# Refining a Minibinder Against Rop

The target is a Rop family protein from Enterobacteriaceae, a plasmid primer RNA-binding protein. The site at the outset was a largely helical surface where acidic side chains lay beside exposed leucines.

Target sequence: MTRQESAALNMAKFIRAQTLLLLERLEQMDLDEAAGCCEHLHYQAEALYAMLNAQIGEENACKSVNGCAIQCAAVRRGRGVGA

Starting 94-residue minibinder: SRRERLKRRFERRLRILLRRFGRLLAQRGVRVVVSEEEIERYAAEAARRYPPSELEEAAIFAANSLADNLGLSGRHREVADEAIREIAEAARRQ

Folding the sequences together gives this model.
Amino acid sequence: MTRQESAALNMAKFIRAQTLLLLERLEQMDLDEAAGCCEHLHYQAEALYAMLNAQIGEENACKSVNGCAIQCAAVRRGRGVGA
Amino acid sequence: SRRERLKRRFERRLRILLRRFGRLLAQRGVRVVVSEEEIERYAAEAARRYPPSELEEAAIFAANSLADNLGLSGRHREVADEAIREIAEAARRQ
């Protein structure tokens, strides 16, 4: 995994965590519309992380086949770490 | 109305606790996919069974229902049970 790939995954993971923390705070503040908007934002952050994790995992799986091979196995998109 | 708002808020709090539950599972090596539909369904079911004053009990019910639906057993269920105790603690503080 490259430095750029690792950085992107870490940034996406951070955004996912922050949107959940913000959602919790907005709910505690009884800001109904903002909390609803933030819940949607958090859902999108989860989807983004899953998409990045799958795409980066697909690239690395292709590179690791047979150790020296450039052969790629079919990798299904949408499989990621559960929330 | 105020009553509708309180009920909507109760369900949202339950969904937030279920998202936290899913995050705790993932952090502890139980890699499962928890869909938005599942979160919404089990939060709504708990909100039908429990009044808003019983957020802790509702959260425990919802998280157990989710863990059952995920088919968690053995070591994974032990991790889930510990996570349920943690979100119950969080619910009690509210």

The binder's first helix supplied most of the initial interface. Its arginines formed salt bridges with target Glu27, Asp30, Asp32, Glu39 and Glu46, while its Ile16 rested against target Leu23, Glu24 and Glu27.

Every structure and effect reported here came from computational prediction, not measurement. Each round mutated the working design, the best so far, and was compared with it.

## Round 1: Positions 12 and 13

Carrying asparagine in place of Arg12 and histidine in place of Arg13, the binder was predicted to attach far less firmly. Arg12 had bridged target Glu27, Asp32 and Glu39, and Arg13 had also paired with Glu27. No reliable binding mode emerged, plausibly because shorter, largely neutral side chains could not sustain that charge network. Both arginines stayed.

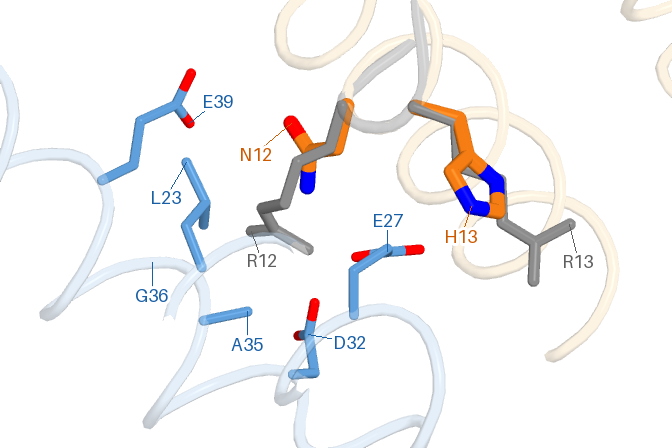
Asn12 and His13 overlaid on the earlier pose near target Glu27, Asp32 and Glu39, with old side chains gray, new ones orange and target residues blue. Only one of the repeated predictions is pictured each time, with dashes for its possible hydrogen bonds; only those that persist from model to model count as bonds in the text.

## Round 2: Positions 36 and 69

Glutamine in place of Glu36, with arginine in place of Asn69, was a predicted gain for binding. Residue 36, in the second helix, leaned on target Tyr43 before and after, while residue 69, in the third, made no lasting contact. The contacts offered no explanation, though a more positive binder might suit this acidic surface. Both mutations entered the working design.

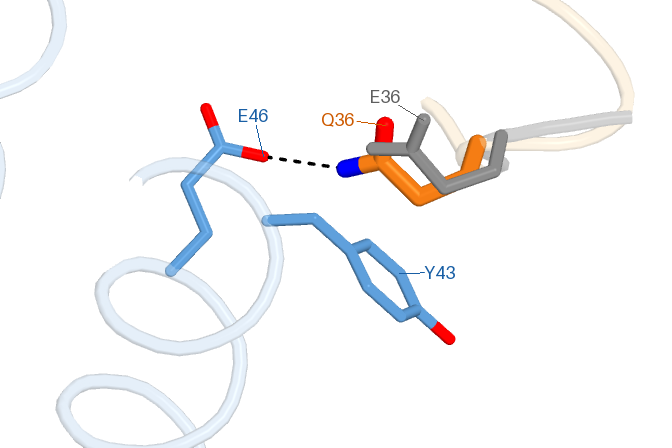
Glutamine in place of Glu36, beside target Tyr43 and Glu46.

## Round 3: Position 26

With tyrosine introduced in place of Ala26, the binder's modelled affinity fell. Neither side chain at this first-helix position touched the target consistently, so the contacts left the loss unexplained. Alanine remained.

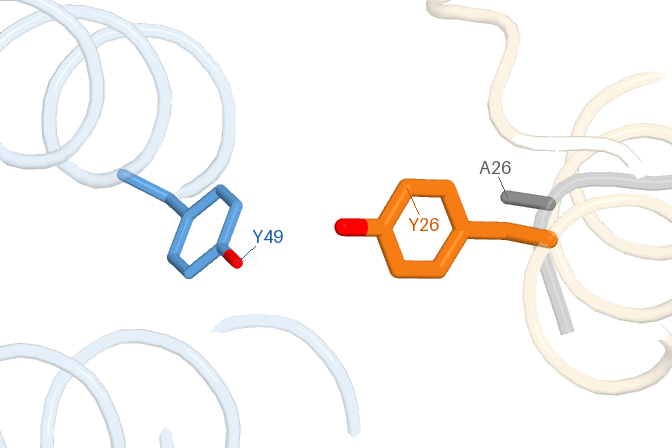
Tyrosine in place of Ala26, shown with target Tyr49.

## Round 4: Positions 20 and 23

Carrying tyrosine in place of Arg20 and proline in place of Arg23, the binder was expected to hold much more weakly. Arg20 had paired with target Glu24, whereas Arg23 sat near the like charge of target Arg16. The variant could not be placed with confidence. Losing the salt bridge or distorting the helix with proline could each have contributed, and both mutations were dropped.

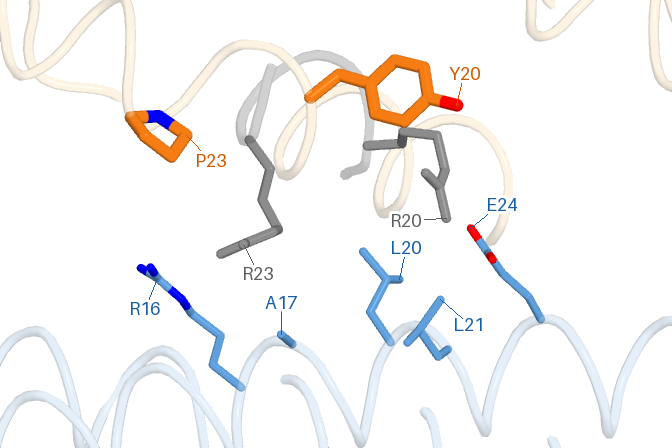
Tyr20 and Pro23 overlaid on the earlier pose, near target Arg16, Leu20 and Glu24.

## Round 5: Positions 16 and 36

Glycine in place of Ile16, with serine in place of Gln36, was a large computed loss for binding. The original residues had covered target Leu23, Glu24, Glu27 and Tyr43, and no dependable complex was found without them. Both replacements offer less packing surface, and glycine also tends to loosen helices. Neither was kept.

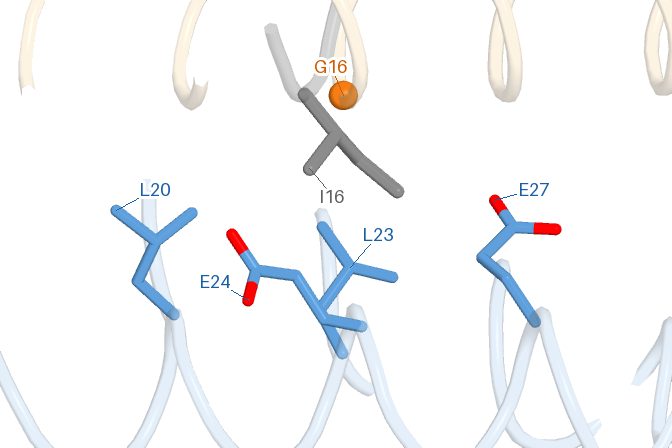
Glycine in place of Ile16, facing target Leu23, Glu24 and Glu27.

## Round 6: Position 13

With histidine alone in place of Arg13, predicted affinity declined. Histidine still lay against target Glu27, but a hydrogen bond replaced the salt bridge, suggesting that the charge mattered. A new hydrogen bond from binder Arg9 to that glutamate's backbone did not compensate, and Arg13 stayed. The milder loss than in round 1 implied that Arg12 had mattered too.

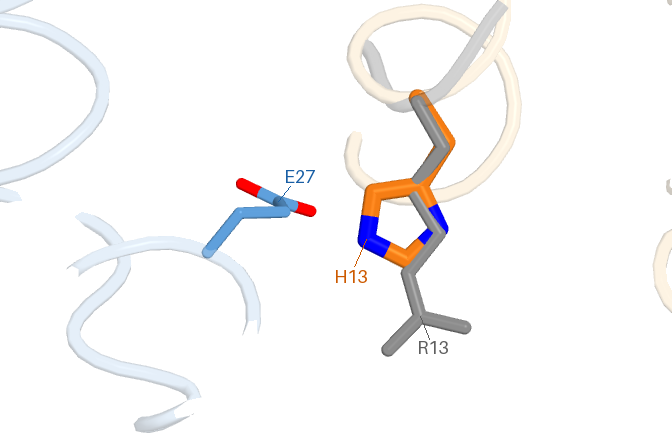
Histidine in place of Arg13, next to target Glu27.

## Round 7: Position 16

Carrying methionine in place of Ile16, the binder was modelled as attaching less firmly. Methionine kept target Leu23 and reached His42, but left Glu24 and Glu27. Binder Arg13 and Arg19 also lost packing, although other arginines gained contacts. The compact, branched isoleucine may have fitted better, and it was retained.

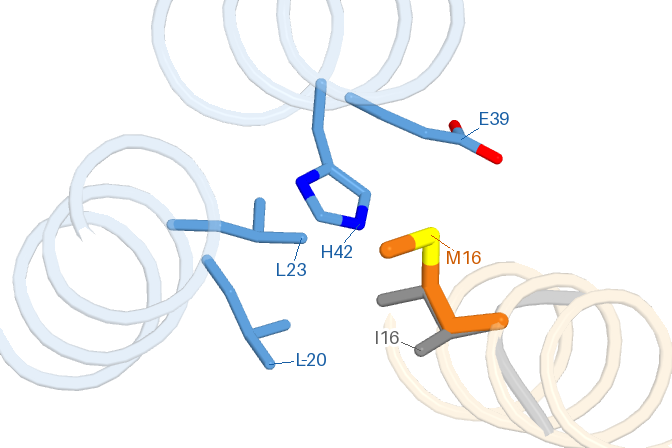
Methionine in place of Ile16 near target Leu23 and His42, with the old binder overlaid on the new pose.

## Round 8: Positions 5 and 8

Asparagine in place of both Arg5 and Arg8 was a predicted loss for binding. These arginines, early in the first helix, had paired with target Asp30 and Asp32 respectively. The short, neutral asparagines held neither, which probably outweighed a new bridge from binder Arg13 to Asp30. The working design was unchanged.

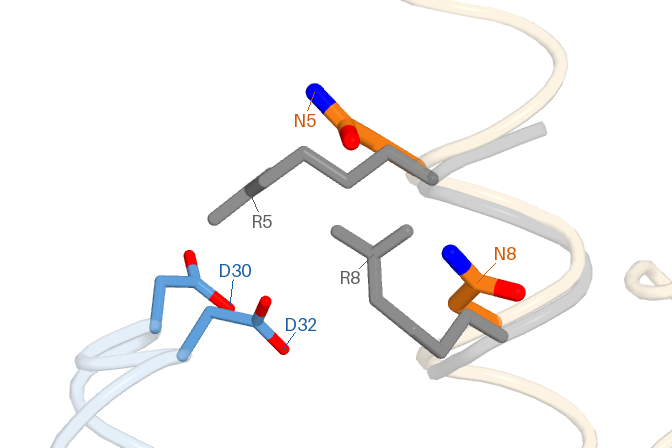
Asparagines in place of Arg5 and Arg8, with target Asp30 and Asp32.

## Round 9: Positions 36 and 69

With proline in place of Gln36 and asparagine in place of Arg69, computed affinity held about steady. Proline still met target Tyr43 and residue 69 stayed clear of the interface, while binder Arg19 lost its bridge to target Glu39. This hinted that round 2 owed more to removing Glu36 than to adding Arg69. Gln36 and Arg69 were kept.

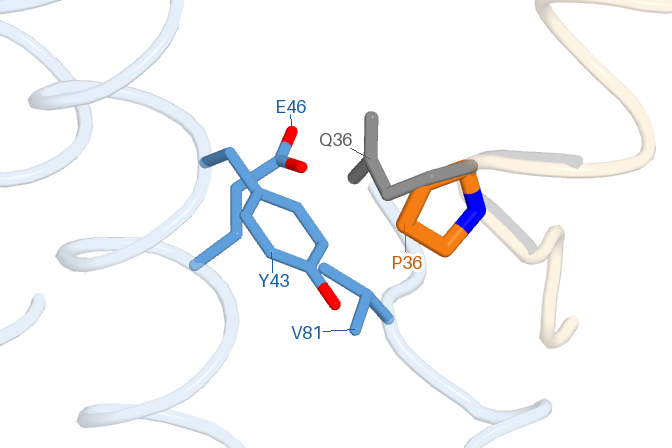
Proline in place of Gln36, near target Tyr43 and Glu46.

## Round 10: Position 19

Carrying leucine in place of Arg19, the binder was predicted to attach more firmly. Leucine gave up the salt bridge to target Glu39 but preserved packing against target Leu20 and His42, and binder Arg12 gained packing on target Glu27. This spot apparently valued a nonpolar surface above a charge pair. Leu19 joined the working design.

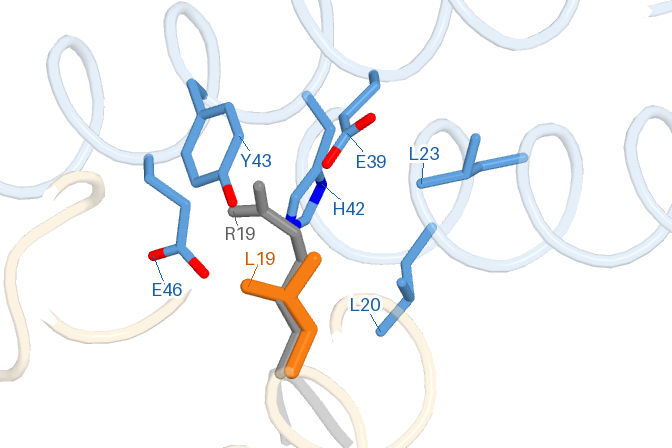
Leucine in place of Arg19, among target Leu20, Glu39, His42 and Tyr43.

## Round 11: Positions 16 and 23

Methionine in place of Ile16, with lysine in place of Arg23, was a severe modelled loss for binding. This time methionine kept isoleucine's partners, but lysine left target Arg16 and only grazed Ala17. The binder shifted, and its Arg9 lost packing on target Asp30. Methionine alone had cost less in an earlier background, so lysine may have added to the loss. Both were discarded.

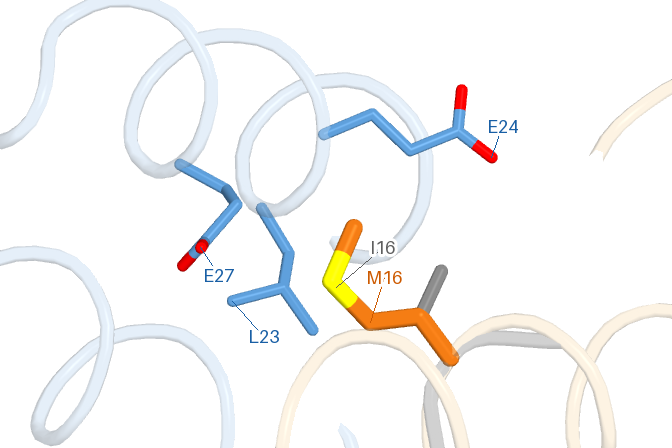
Methionine in place of Ile16 by target Leu23, Glu24 and Glu27, with the old binder overlaid on the new pose.

## Round 12: Positions 23 and 26

With leucine in place of Arg23 and tyrosine in place of Ala26, expected affinity rose. Leucine removed the like-charge pairing with target Arg16 and nestled against that residue, Ala17 and Leu20. Tyrosine, which had found no partner in round 3, now packed against target Arg16 and Tyr49 and hydrogen-bonded to the latter. The binder moved, and its Arg20 gained contact with target Leu20. Leucine may have let the tyrosine come within reach, though their shares were not separated. Both were carried forward.

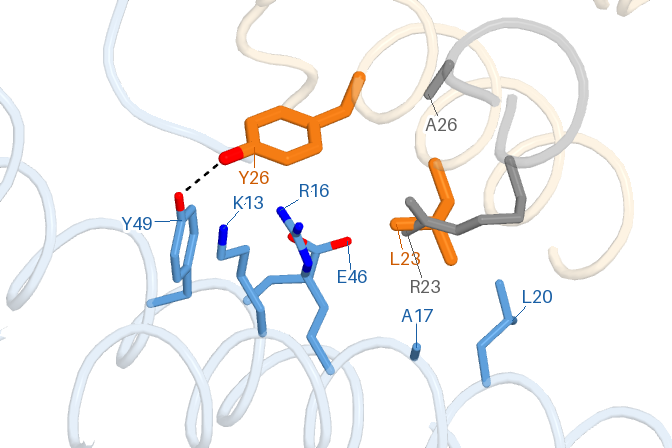
Leucine in place of Arg23 and tyrosine in place of Ala26, with target Arg16, Ala17, Leu20 and Tyr49.

## Round 13: Position 27

Carrying glutamate in place of its Gln27, the binder was predicted to attach about as firmly as before. Its placement changed, but neither side chain engaged the target, which presumably made the charge tolerable. Glutamine stayed.

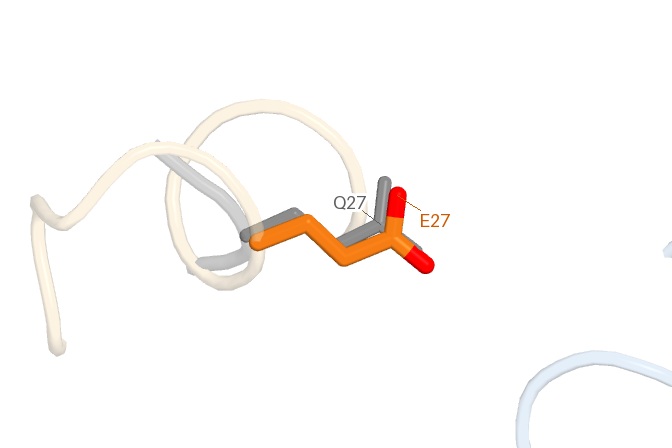
Glutamate in place of binder Gln27, with no target residue near enough to draw.

## Round 14: Positions 20 and 26

Methionine in place of Arg20, with alanine in place of Tyr26, was a computed loss for binding. Methionine could not form the salt bridge to target Glu24 and only brushed it and Leu20. In the altered pose, alanine touched target Ala83 instead of Arg16 and Tyr49. Either change could have been responsible, and neither was adopted.

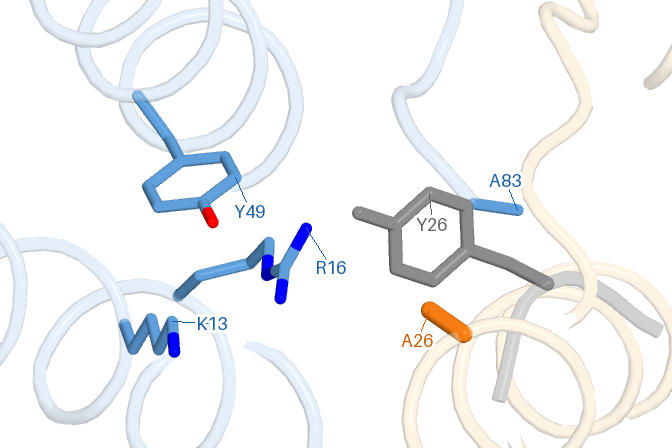
Alanine in place of Tyr26, with target Arg16, Tyr49 and Ala83.

## Round 15: Positions 5 and 16

With glutamate in place of Arg5 and leucine in place of Ile16, predicted affinity fell sharply. Arg5 had by then no stable contact, while Ile16 still lay against target Leu23, Glu24 and Glu27. The variant yielded no trustworthy pose. Repulsion from the acidic surface or leucine's different branching might explain this, and both mutations were set aside.

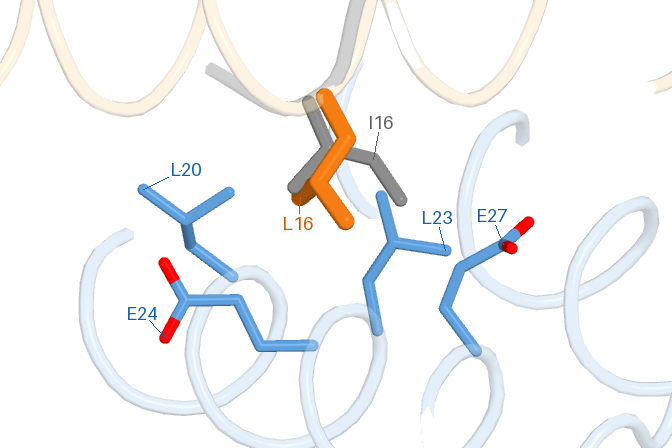
Leucine in place of Ile16, facing target Leu23, Glu24 and Glu27.

## Round 16: Positions 33 and 40

Carrying leucine in place of both Val33 and Glu40, the binder was expected to attach more firmly. Neither original residue had held the target. In a shifted pose, Leu33, in the loop after the first helix, packed against target Tyr49 and Ala50, and both it and binder Arg31 formed backbone-to-backbone hydrogen bonds with target Lys63. Leu40, in the second helix, just skimmed target Tyr43.

The wider interface seemingly outweighed losing the bridge from binder Arg9 to target Glu27 and the packing of binder Tyr26 on target Arg16. Removing Glu40's charge may also have helped. Both leucines entered the working design.

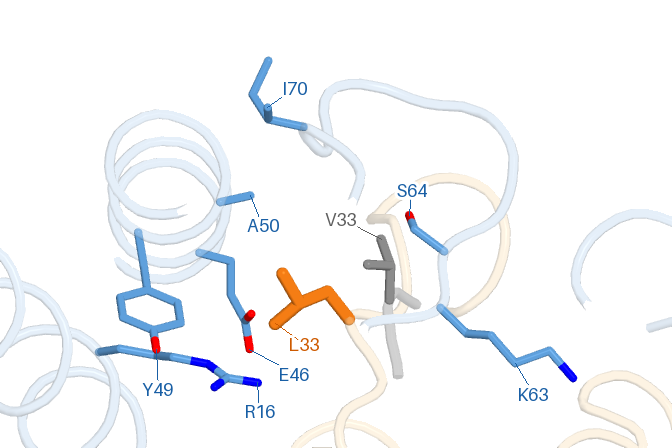
Leucine in place of Val33 near target Tyr49, Ala50 and Lys63, with the old binder overlaid on the new pose.

## Round 17: Positions 19 and 70

Histidine in place of Leu19, with arginine in place of Leu70, was a large predicted loss for binding. Histidine kept target Leu20 and His42 and hydrogen-bonded to Glu39, but lost Tyr43. The binder shifted, separating its Arg31 from target Lys63 and its Leu33 from Tyr49. Position 19 may have disfavored polarity, or Arg70, in the third helix and off the interface, may have disturbed the fold. Neither was kept.

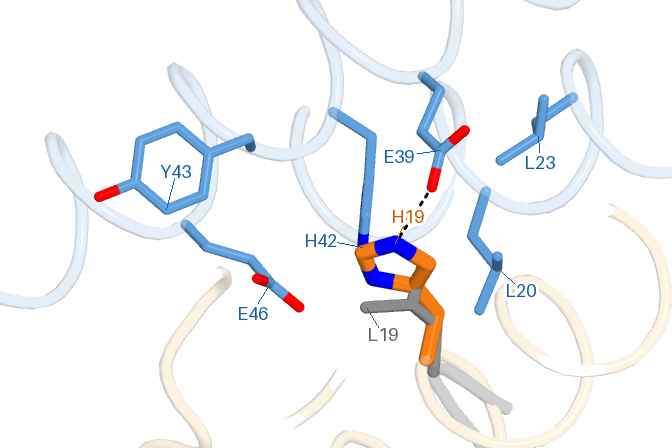
Histidine in place of Leu19, among target Leu20, Glu39, His42 and Tyr43.

## What the Target Wants

The best design came from round 16 and differed from the start by Leu19, Leu23, Tyr26, Leu33, Gln36, Leu40 and Arg69. Its interface was confidently modelled, and its predicted binding far exceeded that of the starting design.

Final sequence: SRRERLKRRFERRLRILLLRFGLLLYQRGVRVLVSQEEILRYAAEAARRYPPSELEEAAIFAANSLADRLGLSGRHREVADEAIREIAEAARRQ

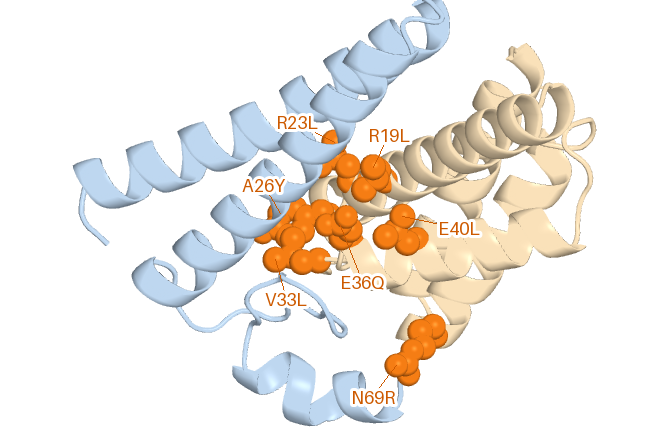
The final complex, with the target pale blue, the binder pale orange and side chains that differ from the start as orange spheres.

The predictions favored arginines at binder positions 12, 13, 15 and 20, facing target Glu24, Glu27, Asp32 and Glu39. Beside them they favored a nonpolar strip: isoleucine at 16 against target Leu23, and leucines at 19 and 23 around target Leu20. Tyrosine at 26, in company with leucine at 23, reached target Tyr49. The best design's loop added leucine at 33 against target Tyr49 and Ala50 and backbone bonds to Lys63, while a neutral residue at 36 suited target Tyr43.

The predictions argued against stripping arginines from the acidic patch or replacing the binder's Ile16, even with similar residues. With less certainty, since these mutations came in pairs, they also disfavored polar side chains at 19, positive charge at 23, and glycine or proline within the binding helix.